# Mutating a minibinder against an Xre/MbcA/ParS-like antitoxin domain

The binder covers a mostly helical surface of its target, where a small hydrophobic patch of alanine, valine and proline lies among arginine, lysine and acidic side chains. The target is an antitoxin Xre/MbcA/ParS-like toxin-binding domain-containing protein from Actinomycetota, and the binder is a 90-residue minibinder. All structures and binding effects here are predicted by computation rather than measured in a laboratory.

Target sequence: MRAYDDAVRSTFPELVTKLRDIIGVRLVAYIGNVKSTKPVAEWAVGPREPGETDRDRLFVAYQIAALLRERKEAVTVQSWFKGMNPALNDASPARVLREGDPNEVGPEVMAAAKAFAFIG

Starting binder: SKEELLELLRKALSQLRKDIKAYEEKEDDPENPPEVEAILDSIIETTEIAEVIVEMAIEGVEKGEFSEAEQEAIKEAVEKLLRELERQAQ

The predicted pose of the binder on its target:
């Protein structure tokens, strides 16, 4: 609840900045489907935005990262996004978000995140 | 003046781009330890933010989007940035 409310109240540049501060600029670039870090800087400052689908991926990623950060250190959150996850058919959460439709995979990745946050 | 401000901004932009390229070349070394890679990522990130801000400032000045007071504030900020970039080049 707190993470969702924070995401909804944030401007997109603020959301990108906060996400980047949790998971690092390289993961933001990967989930946002860009090959370099300069587009992430452009998103964080505000002159450019990604397409709607990639924007939605980053919104979902931020909700997840913020939820996990309530109980885990940033380095642990980063490792969770990168690591193979049995609940996601051994794909990493970052890869699932990058490759899937955020409306379809978002709930699945969020469920995996909640399991991690409350169990382990 | 507007021309003086644009000259300072373009100078800063050129130096920022050179710095980013240099840091990226250092980062491409496969023998860098992970802590060195993390430091370089942080420096590149900070430098790219400055690059984007300077790019936006140039565009806004060219389009006449800033008041005289705003232009003076931008001039003071870019002069400070240039001094810092020159200090780091030592």
């Amino acid at each position: 609840m707190r993470a969702y409310d924070d995401a909804v109240r944030s401007t997109f540049p603020e959301l990108v900045t906060k996400l980047r501060d949790i998971i690092g600029v390289r993961l933001v670039a990967y989930i946002g489907n860009v090959k370099s870090t300069k587009p992430v800087a452009e998103w964080a400052v505000g002159p450019r935005e990604p397409g709607e689908t990639d924007r939605d991926r980053l919104f979902v990623a931020y909700q997840i990262a913020a939820l996990l950060r309530e109980r885990k250190e940033a380095v642990t959150v980063q490792s969770w996004f990168k690591g193979m996850n049995p609940a996601l058919n051994d794909a990493s959460p970052a890869r699932v978000l990058r490759e899937g439709d955020p409306n379809e995979v978002g709930p699945e990745v969020m469920a995996a995140a909640k399991a991690f946050a409350f169990i382990g | 003046s507007k021309e003086e401000l644009l000259e300072l901004l373009r100078k800063a932009l050129s130096q920022l781009r050179k710095d980013i390229k240099a840091y990226e070349e250092k980062e491409d070394d496969p023998e860098n330890p992970p802590e060195v890679e993390a430091i370089l990522d942080s420096i590149i990130e900070t430098t790219e933010i400055a690059e984007v801000i300077v790019e936006m400032a140039i565009e806004g000045v060219e389009k006449g989007e800033f008041s005289e007071a705003e232009q003076e504030a931008i001039k003071e900020a870019v002069e400070k940035l240039l001094r810092e970039l020159e200090r780091q080049a030592q």

The starting binder meets the target mainly through helix 2. Binder I49, V52, I53 and M56 cover the patch formed by target A41, V45 and P47. Around it, salt bridges join binder E27 and D41 to target R26, binder E45 to target R20, and binder E51 and E55 to target K38.

Each variant is made from the reference, meaning the best design so far, and is compared with it. The starting binder is the first reference.

## E51V

After E51V, the predicted interface with the target is far less stable. In the reference, E51 on helix 2 lies against target K38 and forms a salt bridge with it. With valine there, no reliable bound arrangement emerges. Valine is short, uncharged and less comfortable in a helix, so both the lost charge pair and a weaker helix could contribute. E51 stays.

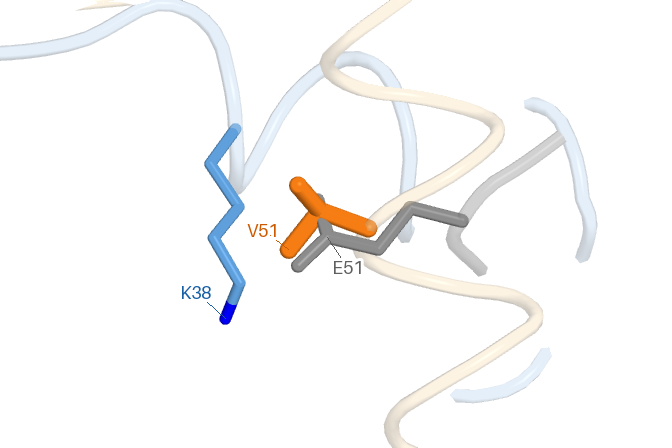
E51V beside target K38, with the old side chain in gray, the new one in orange and the target residue in blue. These views use one predicted model apiece and draw its polar contacts as dashes; the discussion ignores those that don't recur across predictions.

## E48N and E55Y

In the E48N/E55Y mutant, predicted binding is greatly diminished. Both positions are on helix 2. E48 hydrogen-bonds to target T37 and rests against T37 and K38, while E55 pairs with target K38 despite the like charge of target E42 nearby. The variant cannot be placed on the target with confidence. Removing negative charge around K38 is a plausible cause, though the two mutations cannot be judged separately. Neither is kept.

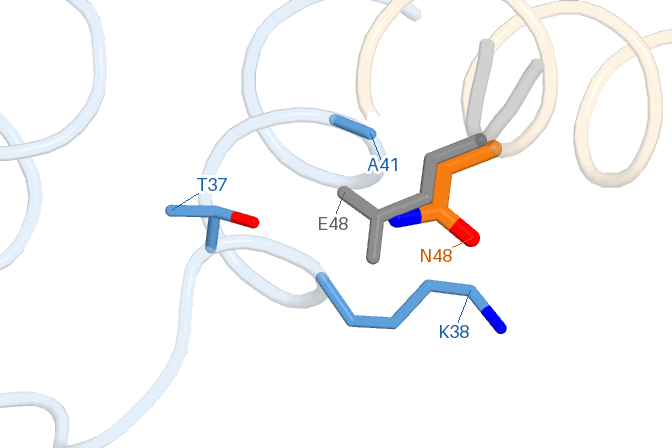
E48N with target T37, K38 and A41.

## S42K

As a variant of the reference, S42K is predicted to be a stronger binder. Neither serine nor lysine at this helix 2 position holds a steady target contact in this comparison, so the contacts do not explain the gain. A lysine may favor the helix or temper its dense negative charge. S42K becomes the reference.

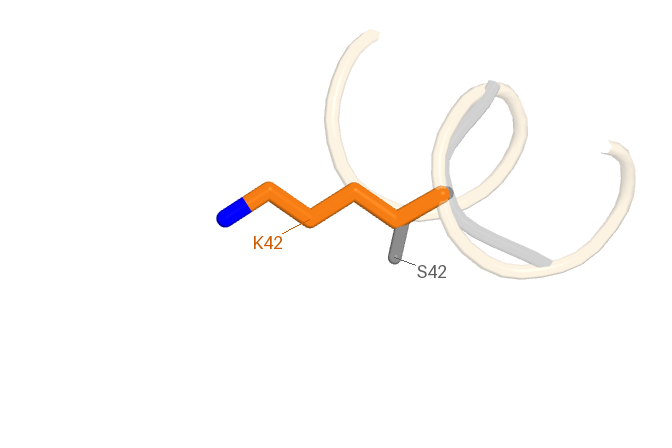
S42K, with no target residue close enough to be drawn.

## V52I and M56W

The modelled grip of the V52I/M56W variant loosens sharply. V52, on helix 2, nestles among target A41, E42, V45 and P47, and M56, a turn further along, touches target V45 and P47. Both replacements are larger, and the complex no longer has a dependable structure. The patch may lack room for the added bulk at one or both positions. The reference is unchanged.

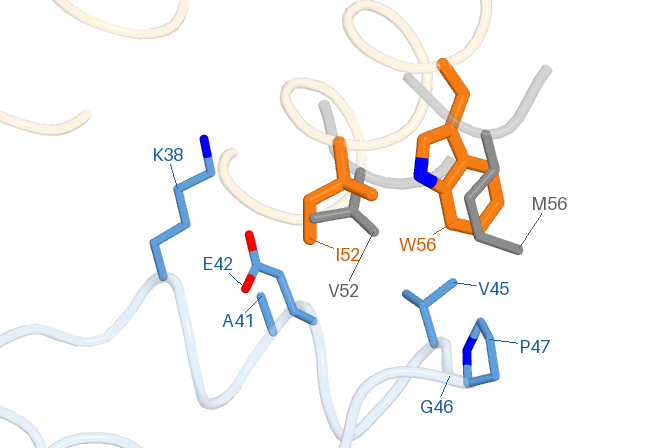
V52I and M56W with target K38, A41, E42, V45 and P47.

## E45W and I49M

With E45W and I49M on the binder, predicted binding is down against the reference. On helix 2, W45 gives up the salt bridge to target R20 and spreads across target R20, V25, V40, A41 and A44. M49 touches target A41 and V45, as isoleucine does. Further along, binder V52 and M56 lose contact with target P47. The extra hydrophobic contact apparently fails to repay these losses, and both mutations are dropped.

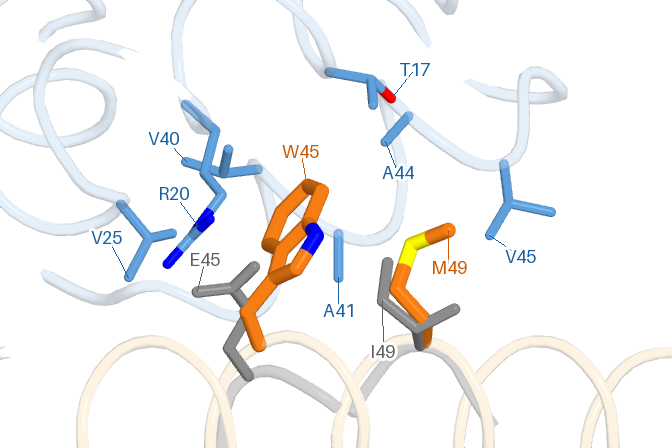
E45W and I49M with target R20, V25, V40, A41, A44 and V45.

## I49D

The thing to know about I49D is that it strengthens the computed interaction. Isoleucine at this helix 2 position sits against target A41 and V45. Aspartate keeps the V45 contact and forms a salt bridge with target R20, while binder M56 loses its own contact with V45. The position lies where the hydrophobic patch meets an arginine, and pairing with that charge seems worth more than the packing given up. I49D joins S42K in the reference.

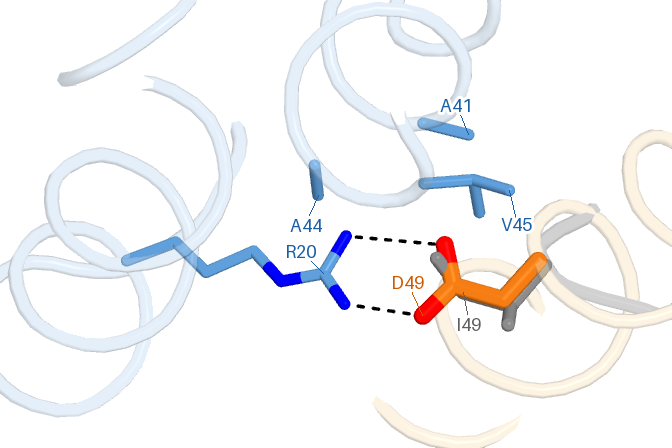
I49D with target R20, A41, A44 and V45.

## D41Q and E51Q

The interface after D41Q and E51Q is expected to be much less stable. In the reference, these helix 2 acids form salt bridges with target R26 and K38, respectively. Glutamine can hydrogen-bond but has no charge, and the variant yields no trustworthy binding geometry. Together with E51V, this suggests that the charge at position 51 matters, although D41Q may share the blame. Both are discarded.

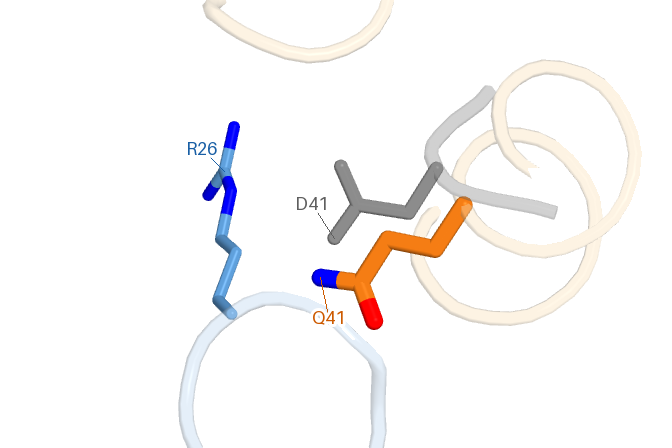
D41Q with target R26.

## D41E and I53Y

In the D41E/I53Y mutant, predicted binding is enhanced. On helix 2, the longer E41 lies along target V25 as well as R26, though without the salt bridge that aspartate makes to R26. Y53 rests on target V45, just as isoleucine does. Either the longer reach or the broader aromatic surface could help, and this variant does not distinguish them. Both enter the reference.

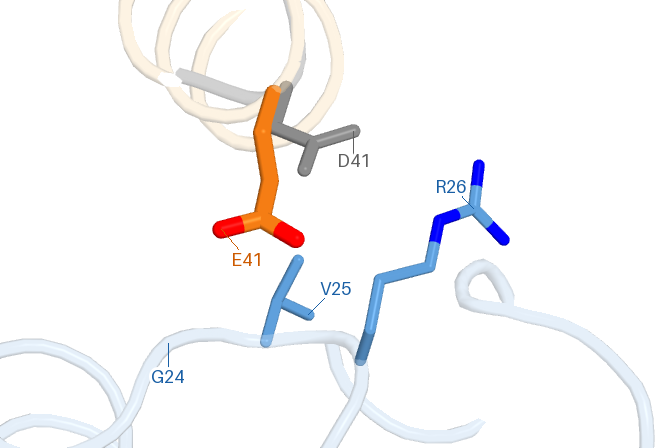
D41E with target G24, V25 and R26.

## P33S

P33S is predicted to bind about as effectively as the reference. The position is in a binder loop, where neither residue keeps hold of the target. Any flexibility gained by removing proline seems to matter little, and P33 is retained.

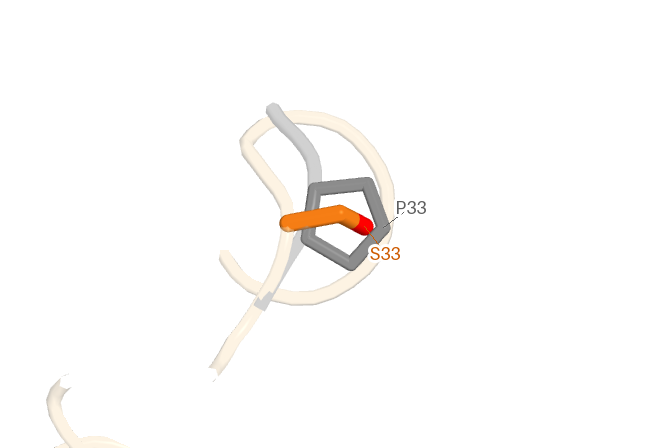
P33S, with no target residue near enough to show.

## E24Q and I44V

The computed grip of the E24Q/I44V variant tightens. Q24 on helix 1 now grazes target T37, and V44 on helix 2 brushes it as lightly as isoleucine does. The clearer changes lie elsewhere: binder E37 gains a salt bridge with target R26, and binder E41 gains a hydrogen bond to the R26 backbone. The pair may act indirectly, letting helix 2 settle better against that arginine. Both mutations are carried forward.

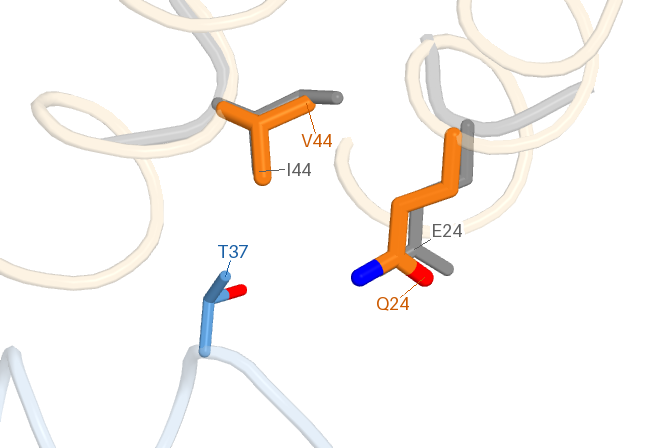
I44V and E24Q with target T37.

## V44I and D49Q

With V44I and D49Q on helix 2, predicted binding falls far below the reference. The restored I44 still only skims target T37. Q49 stays against target V45 but offers target R20 a hydrogen bond in place of a salt bridge. The reference's salt bridges from binder E37 to target R26 and from binder K42 to target D21 also disappear. A neutral amide is probably a poorer partner for R20, but the reversion at position 44 may contribute too. The reference stands.

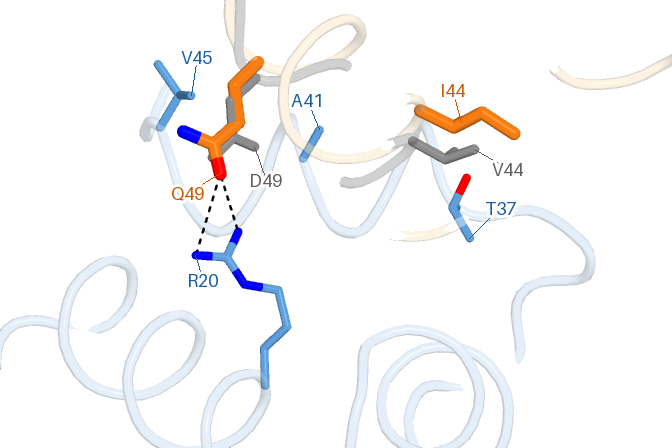
D49Q and V44I with target R20, T37, A41 and V45.

## L13A and T46K

The point to note about L13A with T46K is that the pair weakens the predicted interaction. Neither position 13 on helix 1 nor position 46 on helix 2 steadily touches the target, before or after. Binder R17 is no longer close to the like-charged target K38, which should if anything help, so the contacts leave the loss unexplained. Disturbed packing within the binder is one possibility. Neither mutation is kept.

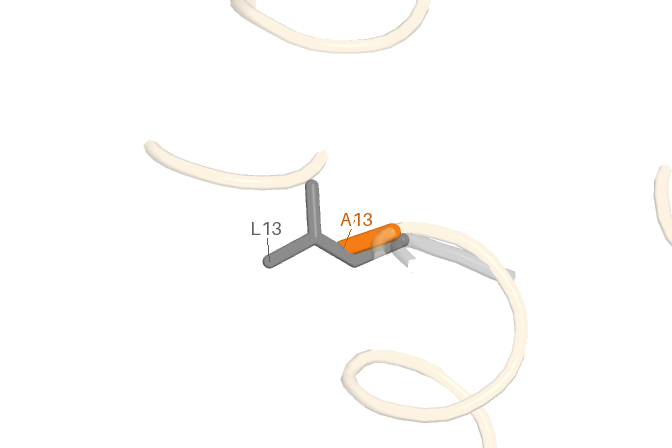
L13A, with no target residue within drawing distance.

## K75R

After K75R, the modelled interface is about as stable as before. The mutation preserves a positive charge on helix 3, and neither side chain makes a lasting target contact. The reference keeps K75.

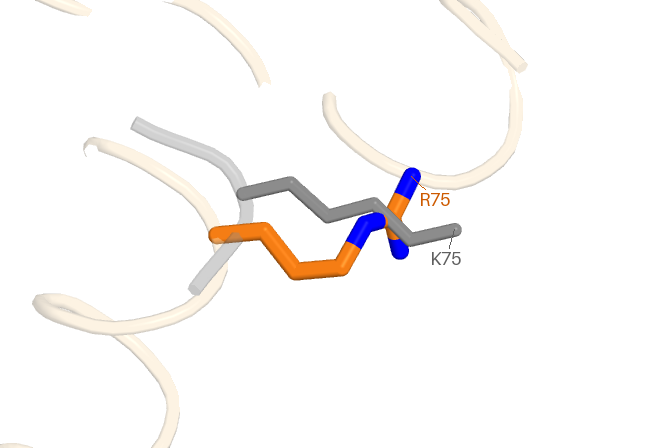
K75R, with no target residue close enough to appear.

## S14A

In the S14A mutant, predicted binding is essentially preserved. Alanine generally suits a helix better than serine, but neither engages the target from this helix 1 site. S14 stays.

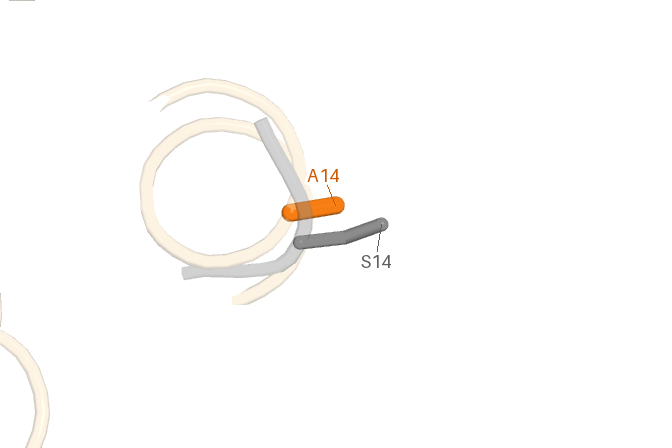
S14A, with no target residue near enough to be drawn.

## Q71L

As a variant of the reference, Q71L is expected to be a roughly equal binder. It trades a polar side chain for a hydrophobic one on helix 3, with no persistent target contact in either case. It is not adopted.

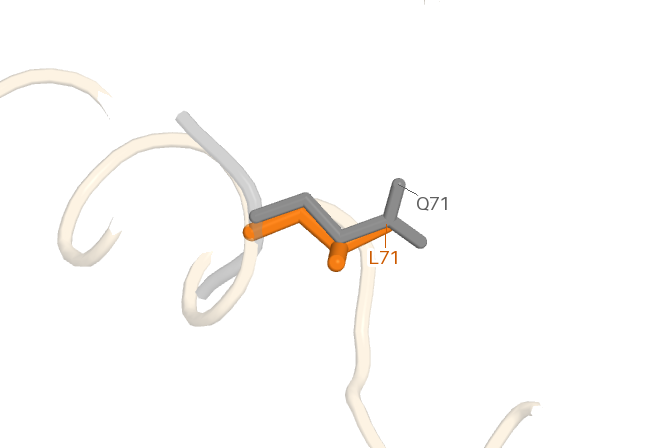
Q71L, with no target residue close enough to show.

## E41L and D49Q

The predicted grip of the E41L/D49Q variant loosens greatly. In the reference, E41 on helix 2 lies along target G24, V25 and R26 and hydrogen-bonds to the R26 backbone. A leucine side chain cannot make that bond and touches only R26, while binder E27 no longer rests against that arginine. Q49 again reduces the salt bridge with target R20 to a hydrogen bond. Both variants containing D49Q fare badly, which supports a role for the charge, though neither isolates it. These mutations are dropped.

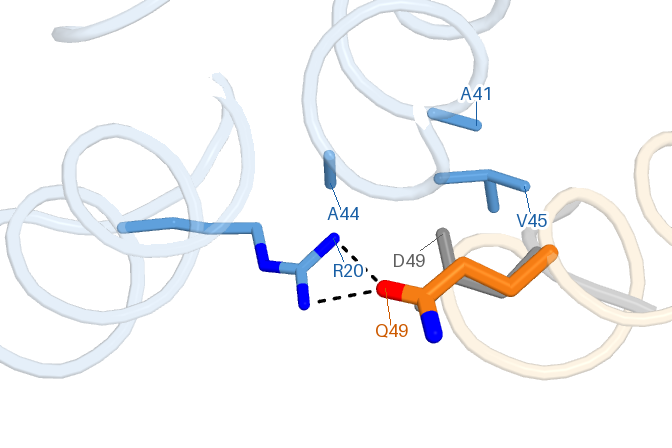
D49Q with target R20, A41, A44 and V45.

## The design with E24Q, D41E, S42K, I44V, I49D and I53Y

The best design overall is the reference established by E24Q and I44V, which also carries S42K, I49D, D41E and I53Y. It is predicted to bind far better than the starting binder, and its interface is modelled with confidence.

Final binder: SKEELLELLRKALSQLRKDIKAYQEKEDDPENPPEVEAILEKIVETTEDAEVYVEMAIEGVEKGEFSEAEQEAIKEAVEKLLRELERQAQ

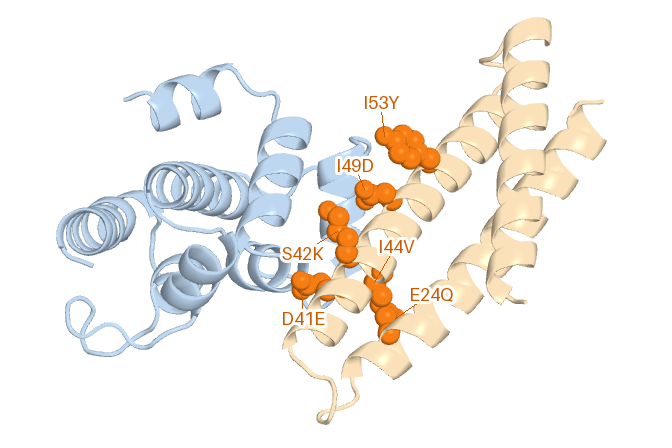
The whole final complex, with the target in pale blue, the binder in pale orange and the side chains that differ from the start as orange spheres.

## What this target wants from a binder

The predictions favor a helix that sets acidic side chains against the target's basic residues. Binder E45 and D49 pair with target R20, and the benefit of D49 is seen in a single mutation. Binder E51 and E55 pair with target K38, beside the hydrogen bond from binder E48 to target T37. At target R26, binder E27 and E37 supply salt bridges while E41 reaches the backbone. Binder K42 adds a complementary positive charge for target D21 in the final model.

Over the hydrophobic patch, the favored arrangement is a compact valine at binder position 52, with M56 against target P47 and Y53 against target V45. Y53 is supported only in combination with E41, and Q24 and V44 only as a pair. The substitutions tried at binder positions 14, 33, 71 and 75 make little predicted difference.

The predictions argue against replacing the acids at binder positions 41, 45, 48, 49, 51 and 55 with neutral residues, although only 49 and 51 are tested alone. They also disfavor enlarging positions 52 and 56 together, and combining L13A with T46K. On this surface, they favor keeping the charge pairs around the patch over adding hydrophobic contact at their expense.